# Editing an antibody Fv against a FeoA-like protein

The surface this antibody covers spans helices, a short stretch of strand and the loops beside them, mixing greasy side chains with charged and polar ones. It belongs to a ferrous iron transporter FeoA-like domain-containing protein from Bacillaceae. Every structure and binding effect here is computed, not measured.

Target: MVLADLKQGEKATIKDLSSLNQLVKTRLMNLGIYLGSEVNVKTKMPLGGPCVVECNGQRIGIRLHEANSIRVEKK

Starting design: VH: EVQLVESGGGLVQPGGSLRLSCAASGFTFSVDAMNWVRQAPGKGLEWVGQILSKRNKYTTHYAESVKGRFTISRDDSKNSLYLQMNSLKTEDTAVYYCARDDEDTFRYLAYWGQGTTVTVSS VL: DIVMTQTPLSLSVTPGQPASISCKSSQSLILDPGTFELNWVLQKPGQSPQRLIYEASNRDSGVPDRFSGSGSGTDFTLKISRVEAEDVGVYYCMQSWGAYTFGQGTKLEIK

The predicted pose of the binder on its target:
């Protein structure tokens, strides 16, 4: 499943980032999101806005099309 | 080399329907979100709505002013974007633009068509 | 909806002089530290809109370096260091954080 499939309050582990372009991977890595990271979906914007996740105590906006390219395993 | 060409505009009575088309070329249409933006005579720009790519499940979003009356669709095999407008009001009179989100670079409304004119009057 | 407020709504500038346009959003446009979902669009007379600036400060390809964007959070500015005749038109800020909304537009004219 992809990150965009998660509902608010759900937790998951990042399984694959290989579909993201390099600029996005670098941004996410600098924000502490990489393979094996655990994320908690805090907010899902209903109008195509970003998916806000919490990772390592930080809230990070992930664009919808980025979230559709991040494979996850739901906890 | 990116081209977006709108068509299907015209004169229609209040309560009528009209279908706009946008023909795309010069890019990989199927991977980008596509938008409709309108401009009433002498007024500013107003976003109408969008349809996301197949990867994003073709999800649609609409401005409140058009929700329930307008439907956005796409046909990736024809590189075409559509706007079905029902229950038209005089306030819908505008030039309608299609506009492309460049999802590879995350640059929103990066490319615009020339527009097609919709006039809603008695 | 996120309301975008531009000032001024009209601007008349002598060629070669600077111009500055302010845009305020009703909520923060921060995606993450250092990334802002604010864009600038120009519509020249008789033409379709064209994007100038994305992510508050990045010029699109082919945009002259006399155009610069700055700002953060809710307050953003577009500056033209030396206005030229080809710069006439209406400038819009647009947020891409949520459902896209535009400012009212700022009409730039040459004195």
């Amino acid at each position: 499943m992809v990150l965009a499939d998660l509902k608010q309050g759900e937790k998951a582990t990042i399984k694959d980032l290989s579909s993201l372009n390099q600029l996005v991977k670098t941004r996410l890595m600098n924000l502490g999101i990489y393979l094996g990271s655990e994320v908690n979906v805090k907010t899902k914007m209903p109008l195509g806005g970003p998916c806000v996740v919490e990772c390592n105590g930080q809230r990070i906006g992930i664009r919808l099309h980025e979230a559709n390219s991040i494979r996850v395993e739901k906890k | 080399e990116v081209q977006l060409v709108e068509s299907g505009g015209g004169l229609v009575q209040p309560g009528g329907s009209l279908r706009l088309s946008c023909a795309a070329s010069g890019f990989t249409f199927s991977v980008d979100a596509m938008n409709w933006v309108r401009q009433a005579p002498g007024k500013g720009l107003e976003w109408v709505g969008q349809i996301l790519s197949k990867r994003n499940k073709y999800t649609t979003h609409y401005a409140e002013s058009v929700k329930g009356r307008f439907t956005i669709s796409r046909d990736d095999s024809k590189n075409s974007l559509y706007l079905q407008m029902n229950s038209l009001k005089t306030e819908d009179t505008a030039v309608y633009y299609c506009a492309r989100d460049d999802e590879d670079t995350f640059r929103y409304l990066a490319y615009w068509g020339q527009g097609t004119t919709v006039t809603v009057s008695s | 909806d996120i309301v975008m407020t531009q000032t001024p709504l009209s601007l008349s500038v002598t060629p070669g002089q600077p111009a500055s346009i302010s845009c305020k959003s009703s909520q923060s446009l921060i995606l993450d530290p250092g990334t802002f979902e604010l864009n600038w669009v120009l519509q020249k007379p008789g033409q379709s809109p064209q994007r100038l600036i994305y992510e508050a400060s990045n010029r699109d390809s082919g945009v002259p370096d006399r155009f610069s964007g700055s700002g953060s959070g809710t307050d953003f500015t577009l500056k033209i260091s030396r206005v030229e005749a080809e710069d006439v038109g209406v400038y819009y800020c647009m947020q891409s954080w949520g459902a896209y909304t535009f400012g009212q537009g700022t009409k730039l004219e040459i004195k």

Binder residues carry a VH or VL label, and unlabelled residues are the target's. Numbering runs sequentially along each chain, not by an antibody scheme. Each step edits the best design so far, the parent, which is replaced only when a variant beats it.

Step 1. With VL T35W, predicted binding deteriorates relative to the parent. The threonine in CDR-L1 only grazes R27 and R63, and the variant cannot be placed reliably on the target. A bulky indole may not fit beside those arginines, and the edit is dropped.

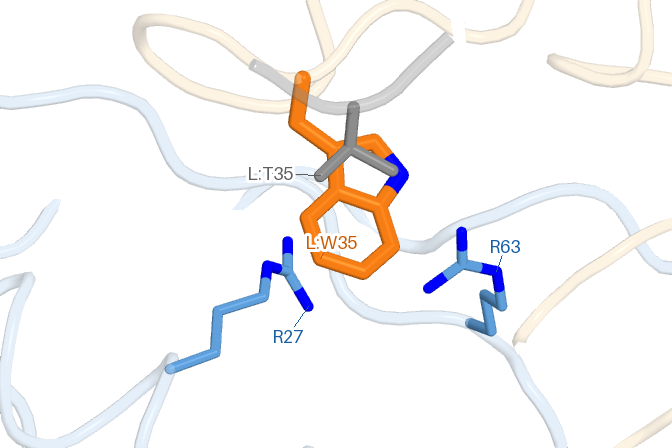
VL T35W beside R27 and R63, with the old side chain gray, the new one orange and target residues blue. In every panel, a dashed line is a polar contact in that particular model; some don't hold up in repeat predictions, and the text doesn't count them.

Step 2. All told, the variant with VH R55S, F106Y and Y108Q is predicted to bind about as well as the parent, which stays. VH S55 gives up a hydrogen bond to S69, and VH Q108 one to R63. The ring at VH 106 keeps V24 and H65 but trades R63 and E66 for N21. The contacts do not explain why these losses cost so little.

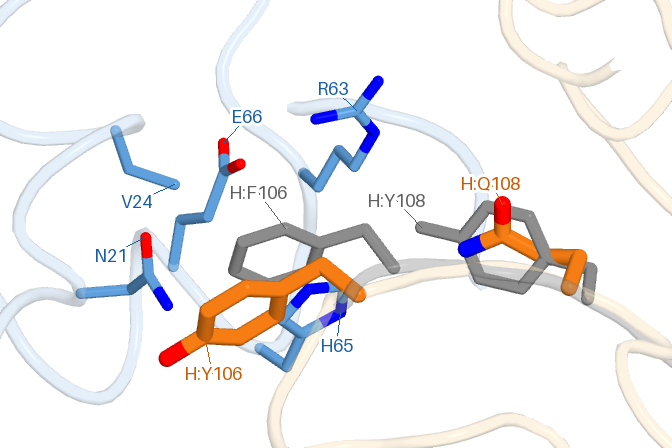
VH F106Y and Y108Q with N21, V24, R63, H65 and E66.

Step 3. If I had to sum up the prediction for VL W97F and G98V, it would be "far better". In CDR-L3, phenylalanine rests on M45 and P50 as tryptophan does. Where glycine only brushes L47 and G49, valine lies against M45, P46 and L47. Covering more of this greasy loop probably helps, though neither edit is tested alone. Both carry forward.

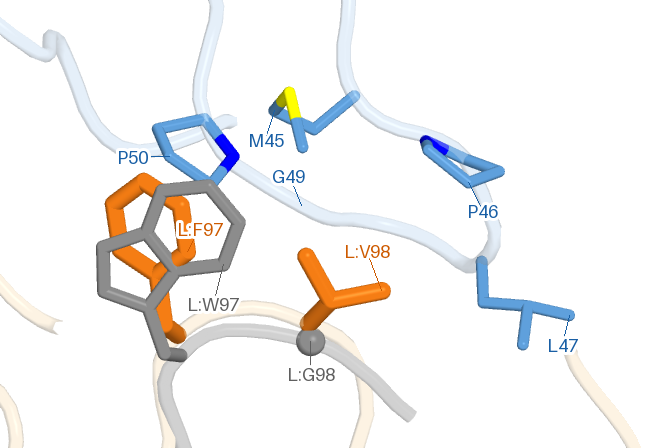
VL W97F and G98V with M45, P46, L47, G49 and P50.

Step 4. Combining VH N56W with VL L31S and D32N produces far looser predicted binding, with no dependable pose. In the parent, VH N56 hydrogen-bonds to N68, VL D32 pairs with R27, and VL L31 nestles against P50, G61 and R63. Serine could still make that leucine's backbone hydrogen bond to G61, but probably cannot replace its packing. The parent stays.

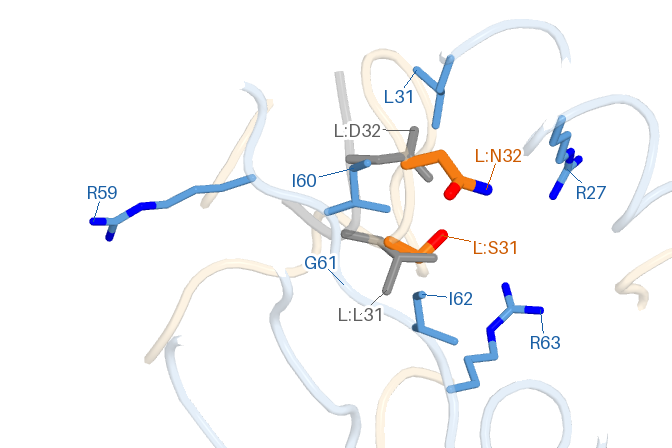
VL L31S and D32N near target R27, L31, G61 and R63.

Step 5. In the predictions, VH E103L and F106K with VL E37W appear to compromise binding severely, leaving the pose uncertain. VH E103 hardly reaches H65 in the parent, but VH F106 lies across V24, R63, H65 and E66, and VL E37 forms a salt bridge with R63. Removing that acid while adding a lysine near the arginine is plausibly a poor charge match. None is kept.

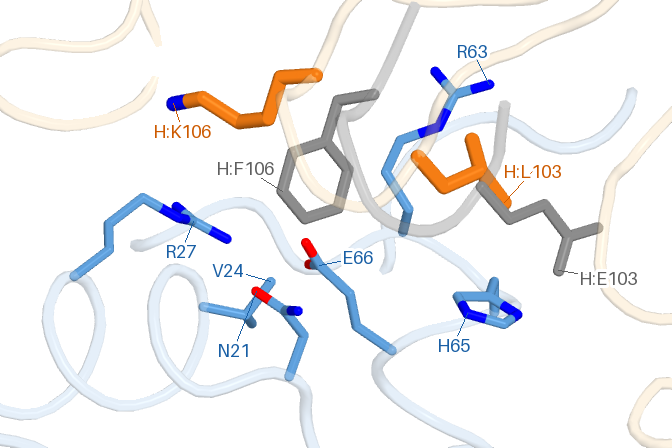
VH F106K and E103L near V24, R63, H65 and E66.

Step 6. The binder bearing VH Y108L with VL L31D and E37Q is expected to stick far worse than the parent. All the replaced residues meet R63, by a hydrogen bond, packing and a salt bridge respectively. No trustworthy pose emerges, perhaps because so much of that arginine's surroundings changes at once. The set is discarded.

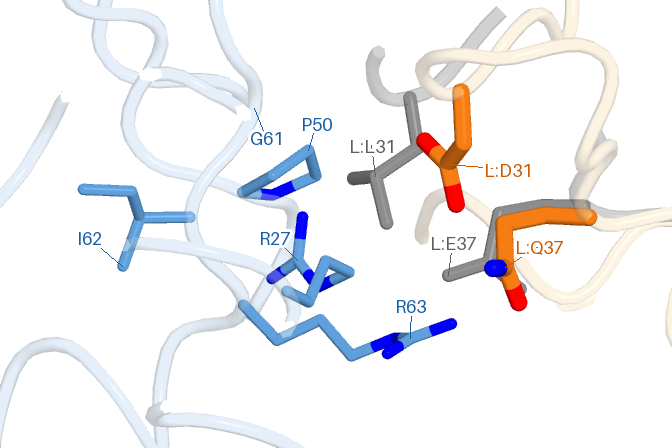
VL L31D and E37Q, laid onto the parent's pose, near P50, G61 and R63.

Step 7. With VL E37Y and F97V, predicted binding deteriorates sharply, and the variant finds no clear placement. Tyrosine lacks the charge that pairs with R63, and valine is probably too short to cover M45 and P50 as the ring does. Either could be responsible, and both are dropped.

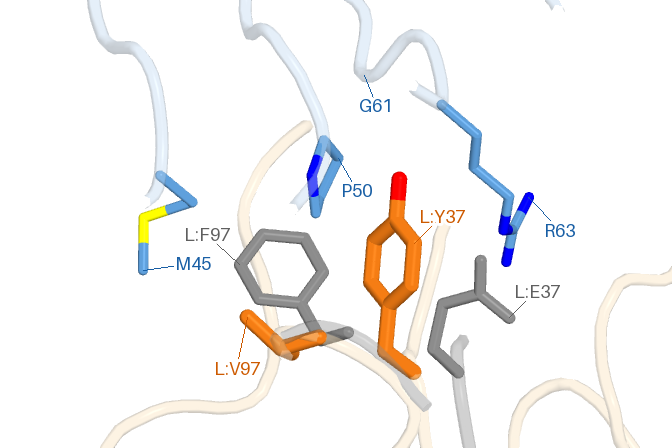
VL F97V and E37Y with M45, P50, G61 and R63.

Step 8. Overall, the variant with VH R55K and VL L31I and V98G is predicted to bind far more weakly, without a settled pose. VH R55 only skims S69 in the parent, so the VL edits are likelier causes. Glycine removes the side chain covering M45, P46 and L47, while isoleucine branches close to the backbone that bonds to G61. The parent stands.

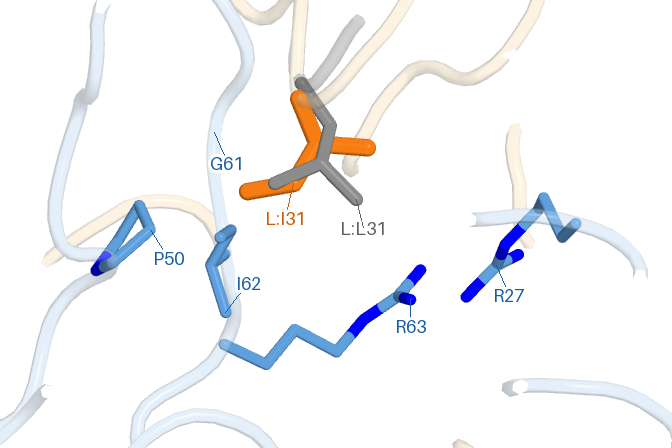
VL L31I with R27, P50, G61, I62 and R63.

Step 9. My summary of the prediction for VH F106W with VL L31E is "far worse", and neither is kept. Tryptophan enlarges the ring lying on V24, R63, H65 and E66, while glutamate puts a charge where leucine meets P50 and G61. Burying that charge may be costly even beside R63, but there is no reliable pose to check.

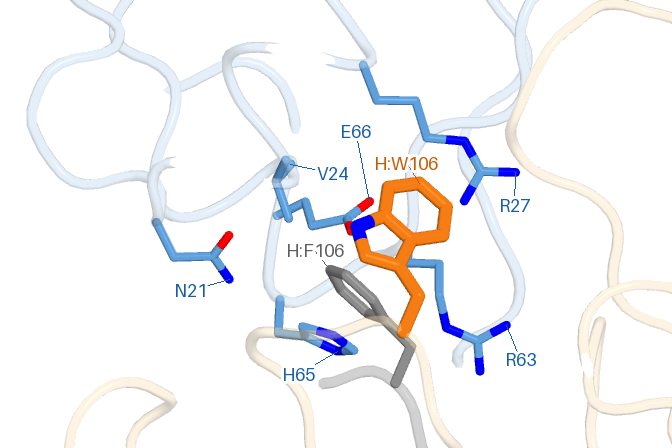
VH F106W near V24, R63, H65 and E66.

Step 10. VH N56G, compared with the parent, produces tighter predicted binding and is kept. This CDR-H2 position loses its hydrogen bond to N68, but VH L52 now meets L64, and VH R55 leans on N68 and bonds to S69. Meanwhile VH F106 leaves H65 and E66. Glycine's flexibility may let its neighbours settle more favorably.

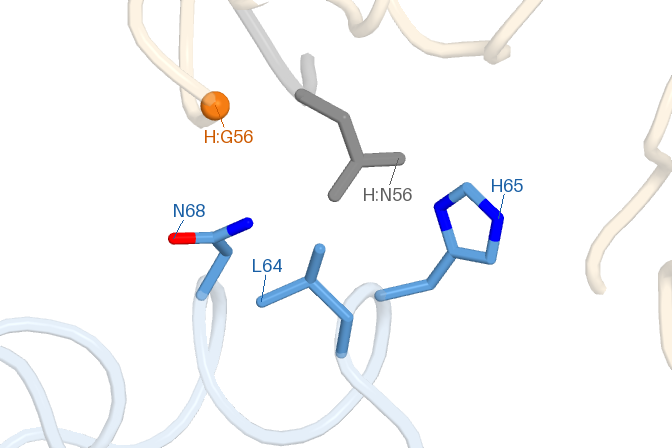
VH N56G with L64, H65 and N68.

Step 11. As modelled, VH L109G with VL I30Q and T35K appears to boost binding. The edited sites hardly explain it: VH 109 has no lasting target contact, VL Q30 just reaches R59, and VL K35 sits near the like-charged R27. The gain may be indirect, since VH D104 now hydrogen-bonds to N21, and VH R55 leaves S69 to rest on H65 and make a backbone hydrogen bond to N68. All three carry forward.

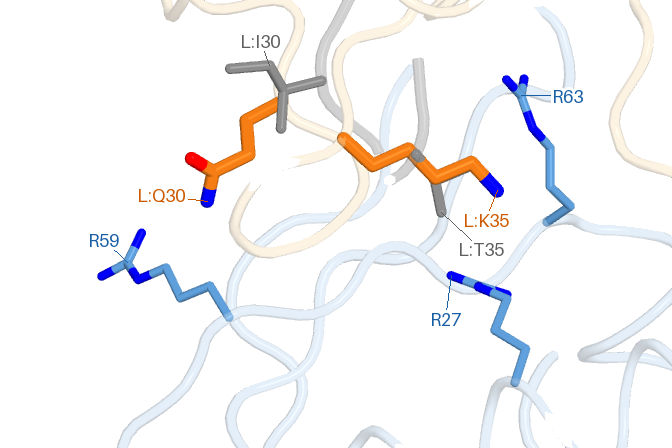
VL T35K and I30Q with R27, R59 and R63.

Step 12. The binder bearing VH R55A is predicted to stick far worse than the parent. Alanine loses the packing on H65 and the backbone bond to N68. This lone edit suggests that arginine matters in its present seat against H65, although it seems replaceable in step 2, where its partner is S69. Arginine stays.

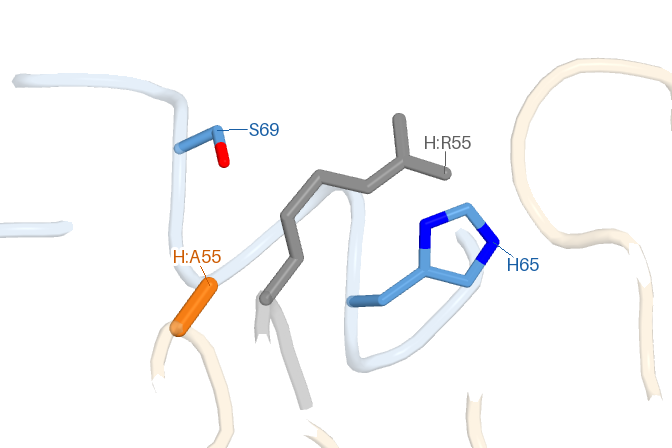
VH R55A with H65 and S69.

Step 13. For VH S53W and D104Q with VL E37Q, predicted binding deteriorates greatly. VH W53 merely brushes N68, VH Q104 loses the hydrogen bond to N21, and VL Q37 holds R63 by a hydrogen bond instead of a salt bridge. VH R55 also abandons H65 and N68 for D5. These losses may add up, and the set is dropped.

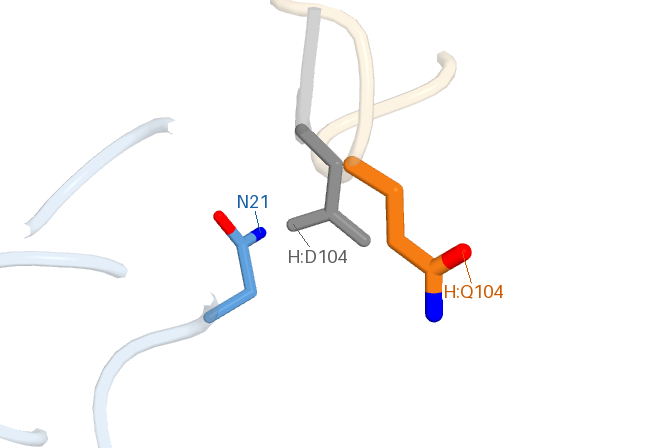
VH D104Q beside N21.

Step 14. All told, the variant with VH R55N and K57Y and VL A99L is expected to bind far more weakly, and its pose is unresolved. In the parent, VH R55 lies on H65, VH K57 lies on N68, and VL A99 grazes L47. Given step 12, losing the arginine could be enough. The parent stays.

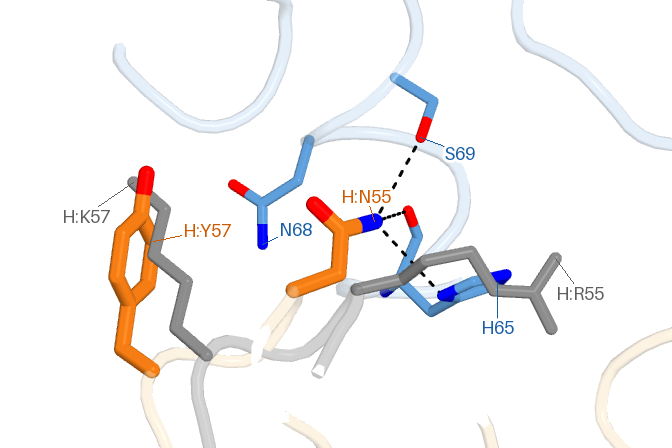
VH R55N and K57Y with H65, N68 and S69.

Step 15. Summed up briefly, the prediction for VH G56N and R107K with VL F97W is "far worse". VH N56 regains its bond to N68 as VH R55 loses its own, and VH D104 loses its bond to N21. VL W97 keeps P50 but gives up M45 and a backbone hydrogen bond to R63. VH 107 has no stable contact either way, so the two reversions are the likelier causes. None is kept.

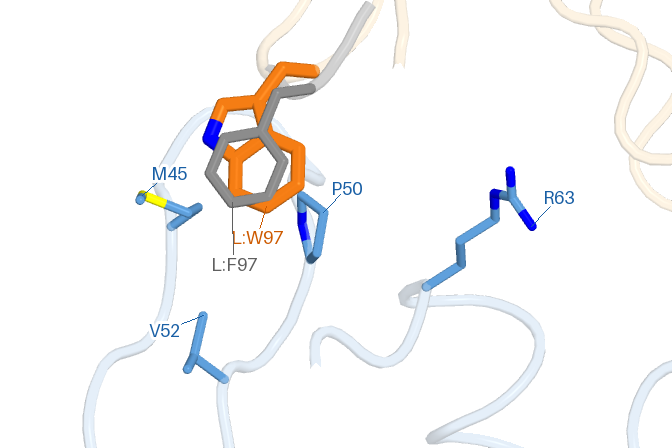
VL F97W with M45, P50, V52 and R63.

Step 16. Putting VH R55S and D104N and VL P33L in the binder produces looser predicted binding. VH N104 still bonds to N21, but VH S55 only skims H65, N68 and S69, and VL L33 loses proline's contact with Q58. The missing arginine is again a plausible cause, though the contacts do not explain why the drop is milder than in step 12. The parent stands.

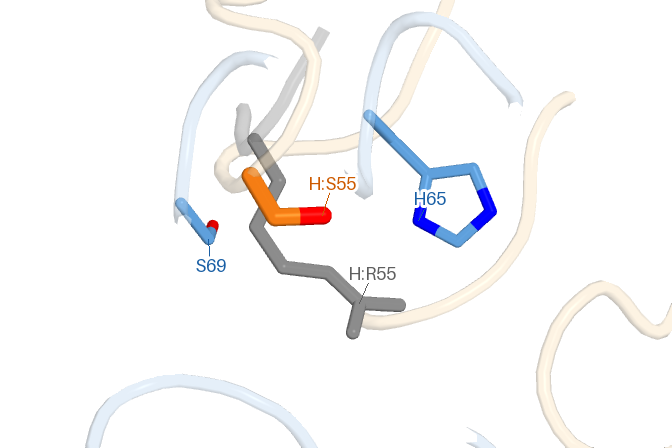
VH R55S with H65 and S69.

Step 17. By computation, VH R55G and F106Y with VL A99R appear to compromise binding badly, so they are dropped. VH Y106 adds hydrogen bonds to R27 and E66, and VL R99 lies on L47. However, VH G55 keeps only the backbone bond to N68, and VL V98 slips off P46. The lost packing may outweigh the new bonds.

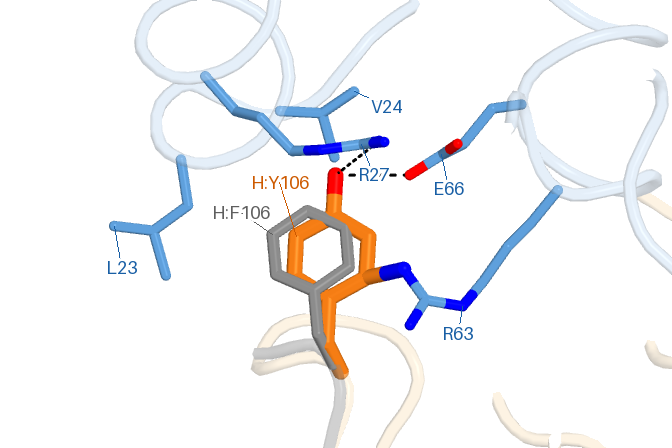
VH F106Y with L23, V24, R27, R63 and E66.

Step 18. The binder bearing VH A110G with VL D32W and K35T is predicted to stick better than the parent. VL W32 exchanges a salt bridge to R27 for broad contact with target V24, R27, L28, L31, I60 and I62, while VL E55 picks up the pairing with R27. VL T35 removes a positive charge near that arginine, and VH 110 stays off the target. Burying this mostly greasy patch is a likely benefit, though no edit is isolated. All three are kept.

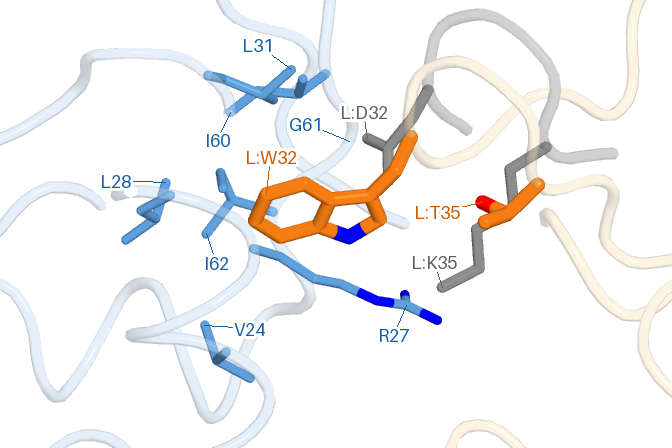
VL D32W and K35T with target V24, R27, L28, L31, I60 and I62.

The design from step 18 is the best overall, with far better predicted binding than the start. It carries VH N56G, L109G and A110G, and VL I30Q, D32W, W97F and G98V.

Final design: VH: EVQLVESGGGLVQPGGSLRLSCAASGFTFSVDAMNWVRQAPGKGLEWVGQILSKRGKYTTHYAESVKGRFTISRDDSKNSLYLQMNSLKTEDTAVYYCARDDEDTFRYGGYWGQGTTVTVSS VL: DIVMTQTPLSLSVTPGQPASISCKSSQSLQLWPGTFELNWVLQKPGQSPQRLIYEASNRDSGVPDRFSGSGSGTDFTLKISRVEAEDVGVYYCMQSFVAYTFGQGTKLEIK

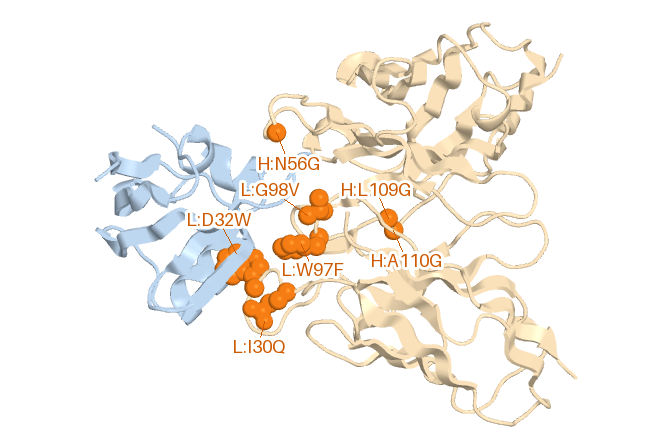
The final complex, with the target pale blue, the binder pale orange and side chains that differ from the start as orange spheres.

So what does this target want? The predictions favor hydrophobic cover on two patches: VL F97 and V98 over the loop from M45 to P50, and a large aromatic at VL 32 where the helix bearing V24 and L28 meets I60 and I62. They also favor surrounding R63 with a leucine at VL 31, an acid at VL 37 and a hydrogen-bonding tyrosine at VH 108, although these positions are only ever edited in combinations and the tyrosine looks replaceable in step 2.

Elsewhere on VH, the favored arrangement has VH R55 against H65, a glycine beside it at VH 56, an aromatic ring at VH 106 near V24, and a hydrogen-bond partner for N21 at VH 104. The predictions argue against shortening VH R55 once it sits on H65 and against tryptophan at VL 35. With less certainty about individual edits, they also argue against replacing VL L31, neutralizing VL E37, or shrinking VL F97 or V98.